# Fitting a nanobody to the strands of a small spore protein

The site on this target, an H-type small acid-soluble spore protein from Bacillaceae, posed a problem of mixed chemistry. Its β-strands displayed leucines, valines and aromatic rings alongside acidic and basic side chains. Covering nonpolar groups is generally favorable, whereas taking water away from a charge is costly unless a partner replaces it, and a binder had to manage both on one surface.

The target sequence was: MSQYKKVSTCCGSTIKEDKTCDCPCQLIIALFNLLYRVDAGVTRVLYNGRPVGLHGAVDYEDGGTATVKFTENGIEQTIIVDSANDNVLYSFENVTKIEVTCVGDTCVGSVGVNGMTEPCR

The starting binder, a nanobody (VHH), was: EVKLVESGGGLVQPGGSLRLSCAASGRKIKFYDMGWYRQTPGKQRDLVAGITNVGIPTYGDSVKGRFTISRDNTKNTVYLQMNSLKPEDTAVYYCAALRHFPGDPDEEEYWGQGTQVTVSS

Residues are numbered sequentially along each chain, not by an antibody scheme. Structures and outcomes alike were computed, not measured, with each effect judged by comparing predicted interfaces.

All three binding loops met the target in the starting model. CDR1 faced the target's acidic D59, E61 and D62, and CDR2 lay against its L31, F32 and N33. CDR3 covered target L35, Y36, R37 and V108 and also reached E61. In each round, a script made one or more changes to the baseline, meaning the best design up to that point.

## Round 1: T58→N

Binder T58, in CDR2, had no stable contact with the target. Replacing it with asparagine left predicted affinity about where it was. N58 found no partner either, so the exchange of one small polar side chain for another probably mattered little to the interface. The baseline kept threonine.

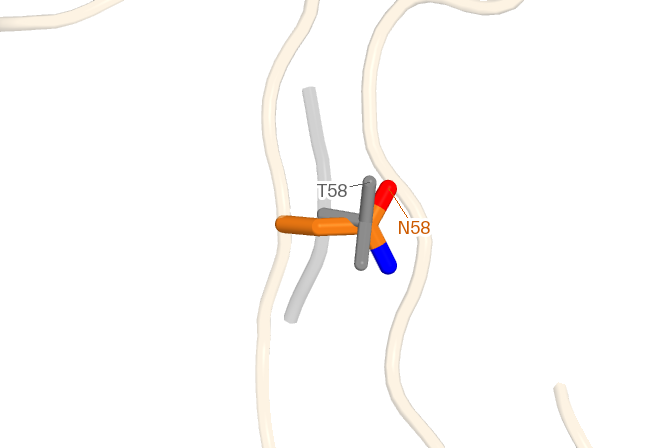
The T58→N change, with the old side chain in gray and the new one in orange; target residues, blue in the close-ups, are too distant to appear here. In every panel, a dashed line is a polar contact in that particular model; some don't hold up in repeat predictions, and the text doesn't count them.

## Round 2: F101→M

The ring of F101, in CDR3, rested against target L35, Y36, R37 and V108. Changing it to methionine brought a large predicted loss, and the variant was discarded. It could not be placed reliably on the target, so its contacts were unknown. Methionine is hydrophobic too, but its flexible chain may have been a poor substitute for a broad, rigid ring.

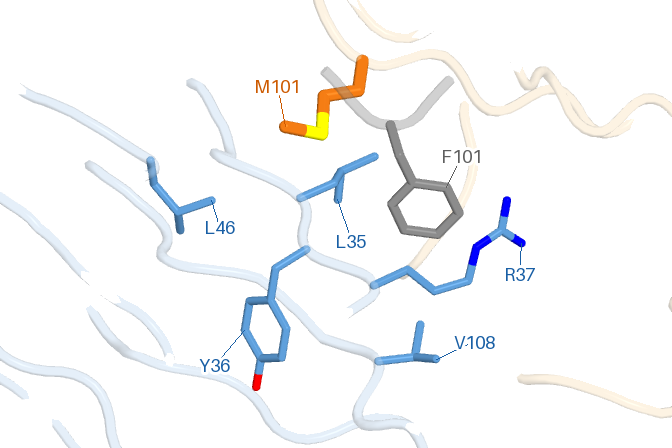
F101→M, laid onto the earlier design's pose, with target L35, Y36, R37, L46 and V108.

## Round 3: K30→F, N53→Q and V54→F

In CDR1, K30 formed a salt bridge with target D59. In CDR2, N53 lay against target N33 and hydrogen-bonded to it, while V54 touched target L31 and F32. With all three replaced, the design underperformed in silico and was dropped. No dependable binding geometry emerged. Crowding by two larger CDR2 side chains was a plausible cause, but the changes could not be judged separately.

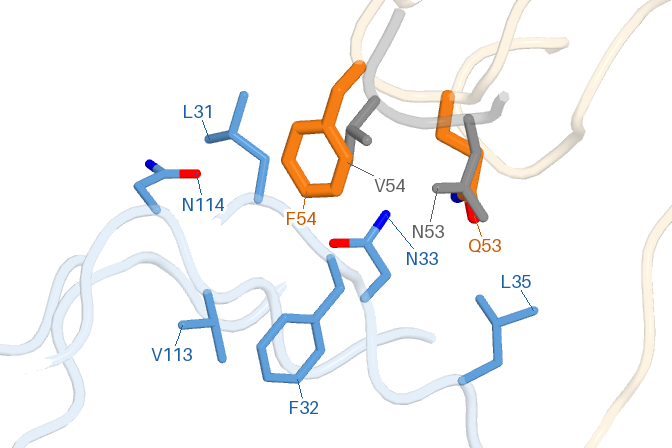
V54→F and N53→Q beside target L31, F32, N33, L35, V113 and N114.

## Round 4: F101→L

Leucine took the place of the CDR3 phenylalanine that covered target L35, Y36, R37 and V108. Predicted affinity fell sharply, and F101 stayed. The modelled complex was too uncertain to interpret, although a shorter, nonplanar side chain would be expected to cover less of this patch.

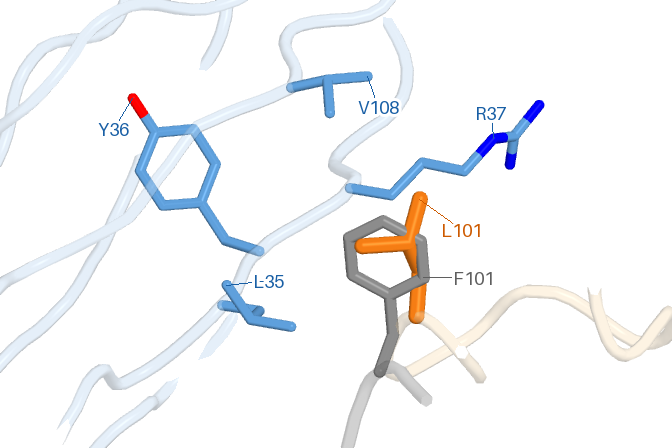
F101→L among target L35, Y36, R37 and V108.

## Round 5: G55→N, D104→E and E107→P

Of these binder residues, only D104 in CDR3 engaged the target, through a salt bridge to its R37. Neither G55 in CDR2 nor E107 in CDR3 made a lasting contact. Together the changes produced a predicted gain, and all three entered the baseline.

E104 kept the salt bridge, while N55 and P107 remained without steady partners, so the contacts did not explain the gain. The longer glutamate may have reached the arginine more easily, or proline may have restricted the loop to a useful shape.

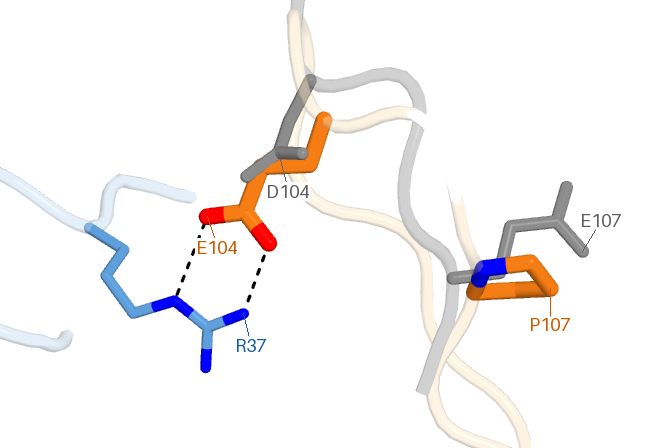
D104→E and E107→P, shown with target R37.

## Round 6: V54→L

This change added one carbon to the CDR2 valine that sat against target L31 and F32. The variant underperformed the new baseline in silico and was not kept. L54 retained both contacts and also reached target N33, while binder N53 ceased to pack against that residue. The extra bulk may have disturbed the seating of the loop, even though the side chain itself touched more of the target.

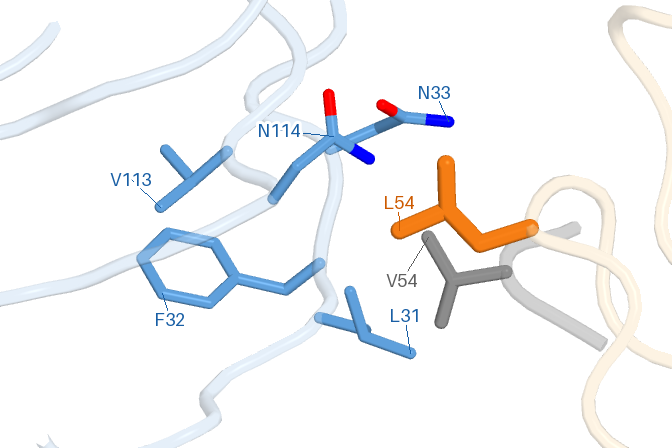
V54→L near target L31, F32, N33, V113 and N114.

## Round 7: R99→Y

R99, in CDR3, both leaned on target L35 and formed a salt bridge with target E61. Tyrosine in its place caused a large predicted loss, so arginine remained. The variant had no trustworthy placement on the target. Arginine probably suited this boundary between nonpolar and acidic surface because it carries a positive charge on a long stem, which a neutral ring cannot imitate.

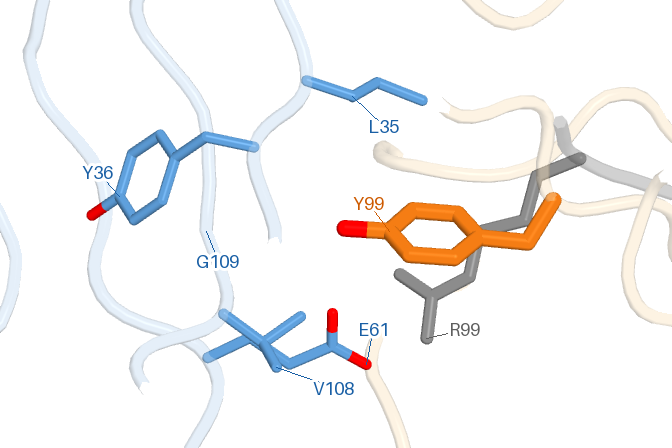
R99→Y with target L35, Y36, E61, V108 and G109.

## Round 8: N55→G

Binder N55, which had no steady partner on the target, was returned to the original glycine. The design performed much like the baseline in silico, and N55 was carried forward. G55 likewise made no stable contact. The reversal suggested that the gain in round 5 came from E104, P107 or both.

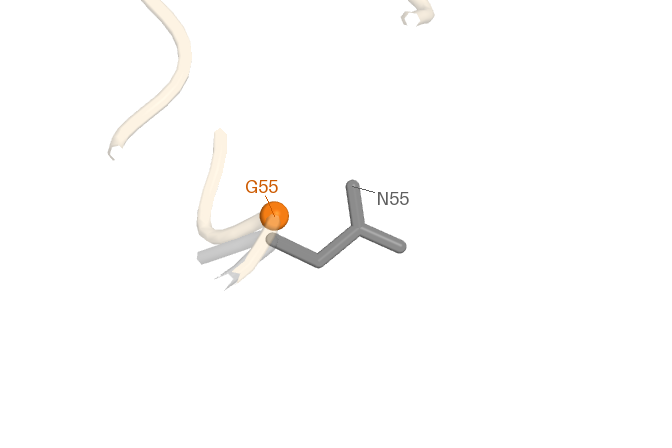
N55→G, with no target residue near enough to be drawn.

## Round 9: H100→M, E104→D and E108→W

Within CDR3, H100 only grazed target L35, whereas E104 and E108 each formed a salt bridge with target R37. When all three were changed, predicted affinity fell steeply, and the baseline stood. No reliable complex was available to show why. Shortening one acid and replacing the other with a bulky indole could have undone the pairing with the arginine, but an effect of M100 could not be excluded.

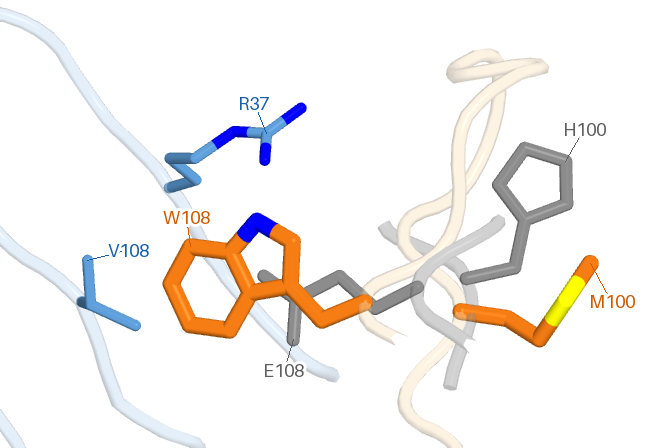
E108→W and H100→M beside target R37 and V108.

## Round 10: R27→N

R27, in CDR1, formed salt bridges with target E61 and D62. Its replacement by asparagine gave a predicted loss and was rejected. N27 offered only a hydrogen bond to E61, and binder F31 lost contact with target D59. A short, neutral amide apparently complemented the adjacent acids less well than a guanidinium group.

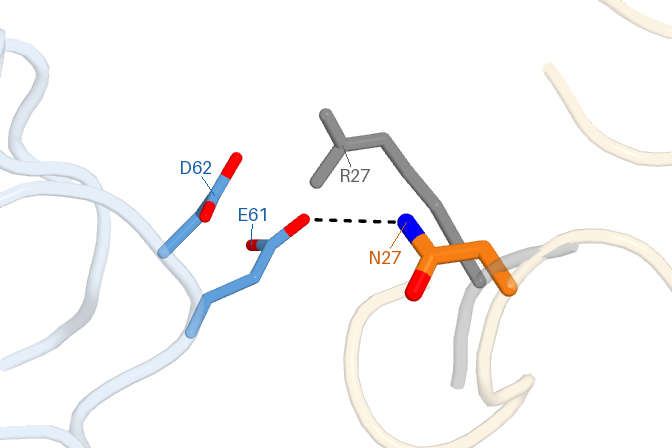
R27→N facing target E61 and D62.

## Round 11: R27→S, F101→I and P102→E

Binder R27 paired with target E61 and D62, and F101 covered target L35, Y36, R37 and V108. Its CDR3 neighbor P102 touched target L35 and, in this baseline, had a backbone hydrogen bond to target R44. Changing all three left predicted affinity essentially unchanged, and none was adopted.

S27 scarcely reached target E61, I101 lacked the contact with target V108, and binder R99 came close to the like-charged target R37. On the other hand, E102 kept the proline's contacts, added target L34 and L46, and formed a main-chain hydrogen bond with the backbone of target L35. Binder F31 also gained target S110. Proline has no amide hydrogen to donate, so replacing it may have allowed a backbone pairing that offset the losses elsewhere.

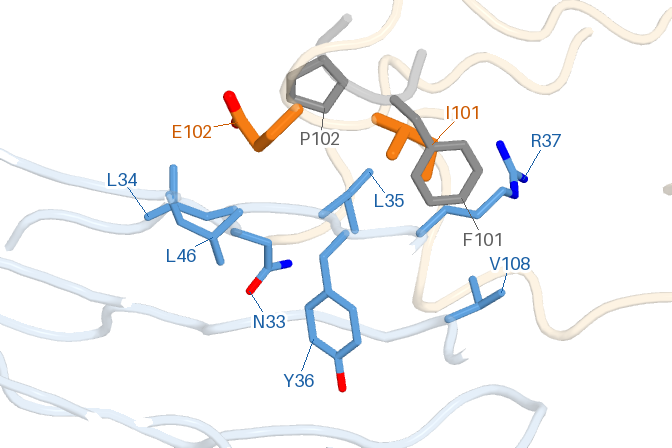
F101→I and P102→E along target N33 to R37, with L46 and V108.

## Round 12: F101→L

Leucine again replaced the ring that lay on target L35, Y36, R37 and V108, now in a binder carrying the round 5 changes. Predicted affinity fell, though less severely than in round 4, and F101 was retained.

This time the contacts could be read. L101 touched target L35, R37 and V108 but missed Y36. Binder E104 now packed against R37, while binder E108 lost its salt bridge to it. The ring therefore seemed both to span the patch and to help organize the neighboring charges.

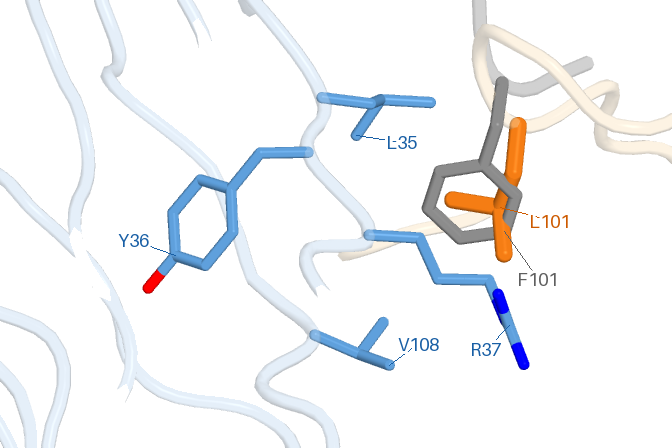
F101→L against target L35, Y36, R37 and V108.

## Round 13: F101→Y, P102→M and E104→D

These CDR3 changes involved F101 on the patch around target Y36, P102 beside target L35 and R44, and E104 opposite target R37. The result was neither a predicted gain nor a loss, and the baseline was unchanged.

Y101 preserved the phenylalanine's contacts, and D104 preserved the salt bridge. M102 packed against target L34 and L46 and, like E102, paired with the backbone of target L35. In CDR1, K30 lost its bridge to target D59, and F31 traded target E61 for N33, L35 and S110. Benefits at position 102 may have been cancelled by these shifts, although no single change was isolated.

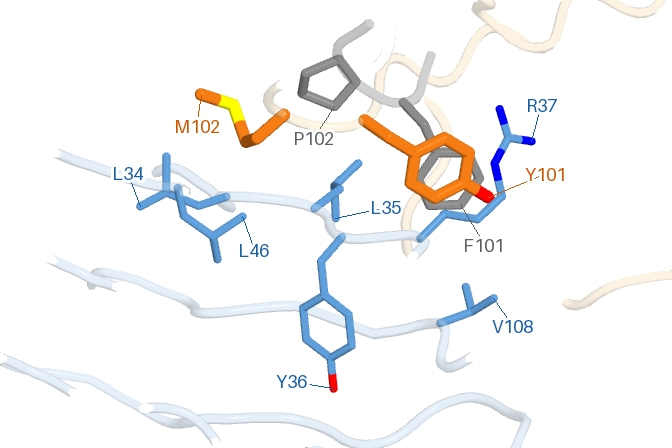
F101→Y and P102→M with target L34, L35, Y36, R37, L46 and V108.

## Round 14: F31→K

F31, in CDR1, lay against target D59 and E61. With lysine there, the binder underperformed in silico, and the change was set aside. K31 nevertheless formed a salt bridge with target D59 and a hydrogen bond with target S110, touching both but no longer E61. These polar bonds perhaps failed to repay the cost of desolvating a charge and giving up the ring's broad surface.

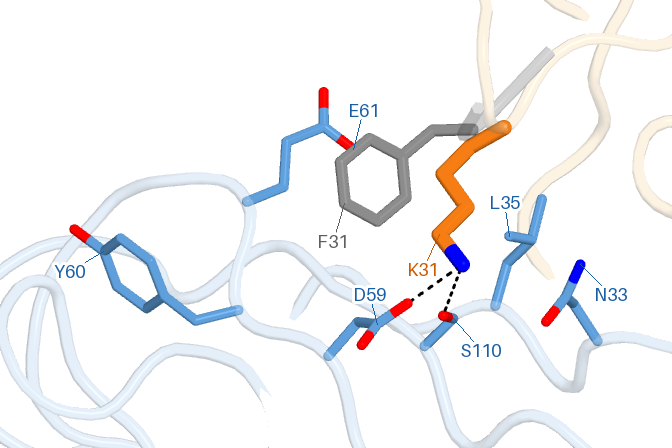
F31→K among target N33, L35, D59, Y60, E61 and S110.

## Round 15: R99→K

Lysine was substituted for the CDR3 arginine that touched target L35 and paired with target E61. A predicted loss followed, and R99 stayed. K99 kept both interactions, but binder R27 lost its own bridge to E61. Binder K28 gained a salt bridge with target D86, and binder F31 reached target S110. Positive charge alone thus appeared insufficient, and arginine's reach and shape may have helped align both loops around E61.

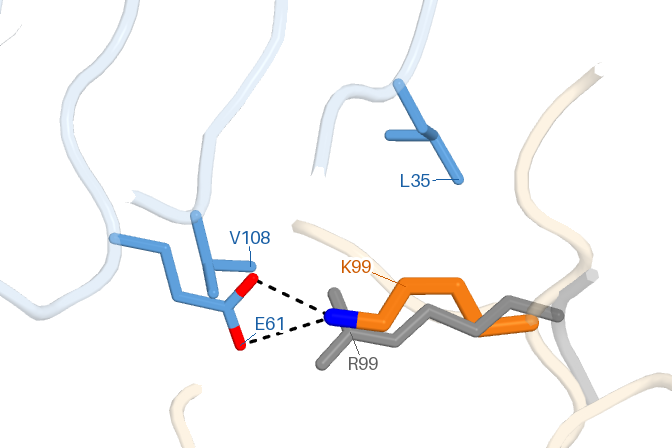
R99→K beside target L35, E61 and V108.

## Round 16: K30→N, V54→Y and E108→D

One residue changed in each loop. K30 had paired with target D59, V54 had rested on target L31 and F32, and E108 had paired with target R37. Predicted affinity fell, and the combination was abandoned.

N30 had no stable partner, while D108 kept its salt bridge. Y54 touched target L31, F32 and N33 and hydrogen-bonded to the F32 backbone, but binder N53 parted from target N33 and binder F31 from target E61. Crowding at position 54 would agree with rounds 3 and 6, though the other changes may have contributed.

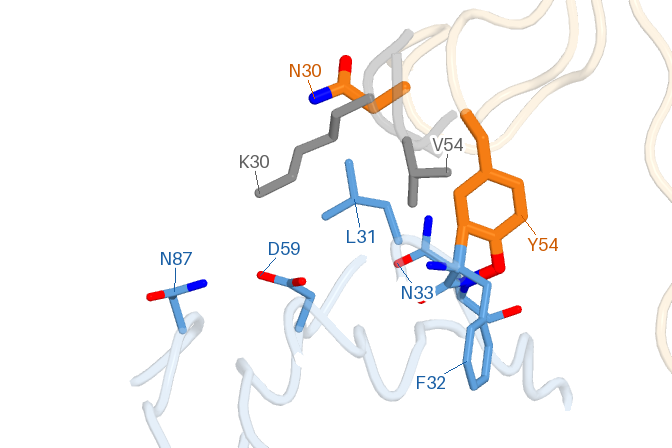
V54→Y and K30→N with target L31, F32, N33, D59 and N87.

## Round 17: N53→G

Glycine removed the CDR2 side chain that packed against target N33 and hydrogen-bonded to it. The variant outperformed the baseline in silico and replaced it. G53 made only glancing contact with N33, so its contacts offered no explanation. Glycine may have relieved crowding or allowed a more comfortable backbone turn, and the lost hydrogen bond may have been worth little in competition with water.

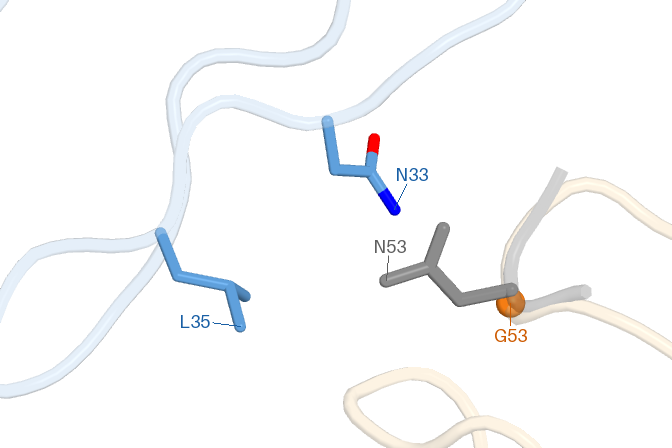
N53→G next to target N33 and L35.

## Round 18: P102→V

P102, in CDR3, rested on target L35 and had a backbone hydrogen bond to target R44. On its change to valine, predicted affinity rose, and V102 joined the baseline.

The valine kept the bond to R44, packed against target L34 and L46, and formed a backbone-to-backbone hydrogen bond with target L35. Glutamate and methionine had shown the same features, but here the change stood alone. The likely benefit was a freed backbone amide together with side-chain carbons able to reach the two leucines.

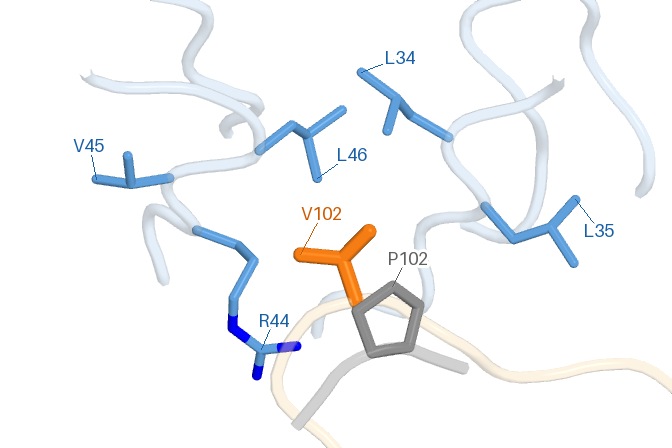
P102→V with target L34, L35, R44, V45 and L46.

## The design carrying N53→G, G55→N, P102→V, D104→E and E107→P

The best design overall was: EVKLVESGGGLVQPGGSLRLSCAASGRKIKFYDMGWYRQTPGKQRDLVAGITGVNIPTYGDSVKGRFTISRDNTKNTVYLQMNSLKPEDTAVYYCAALRHFVGEPDPEEYWGQGTQVTVSS

It far outperformed the starting nanobody in silico, although its interface was predicted with only moderate confidence. In this model, binder I56 also touched target L31, while binder K30 and F31 no longer made steady contact with target D59.

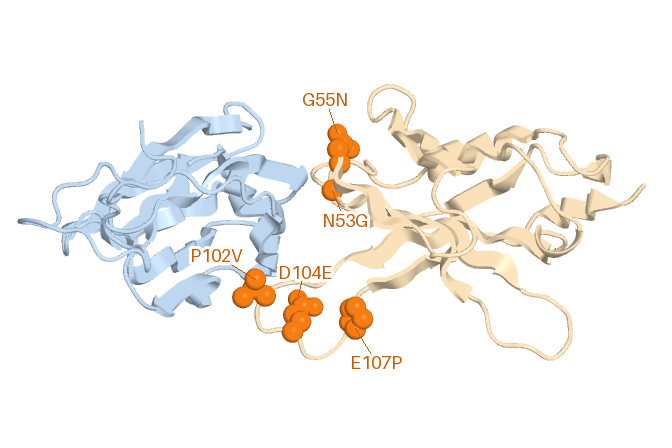
The final complex, with the target in pale blue, the binder in pale orange and the side chains that differ from the start as orange spheres.

## What the predictions favored

The predictions favored a CDR3 that covered the nonpolar strand surface and paired with its backbone. Binder position 101 was best served by an aromatic ring across target L35, Y36, R37 and V108. Tyrosine and isoleucine were tolerated there in combinations that also replaced P102. Position 102 favored a residue with a free backbone amide for target L35 and a side chain reaching target L34 and L46, with valine the only one tested alone.

Around this core, the favored design set arginines at binder positions 27 and 99 against target E61, with R27 also reaching D62, and acids at 104 and 108 against target R37. It kept phenylalanine at 31 and a compact CDR2, with glycine at 53 and valine at 54. Proline at 107 may have helped indirectly, while the changes at 55 and 58 mattered little.

The predictions argued against leucine or methionine at 101, larger side chains at 54, lysine at 31, removal of the charge at 27 without compensation, and even a lysine in place of R99. On this surface, added contacts did not reliably raise predicted affinity, and the fit of each loop as a whole appeared to matter more.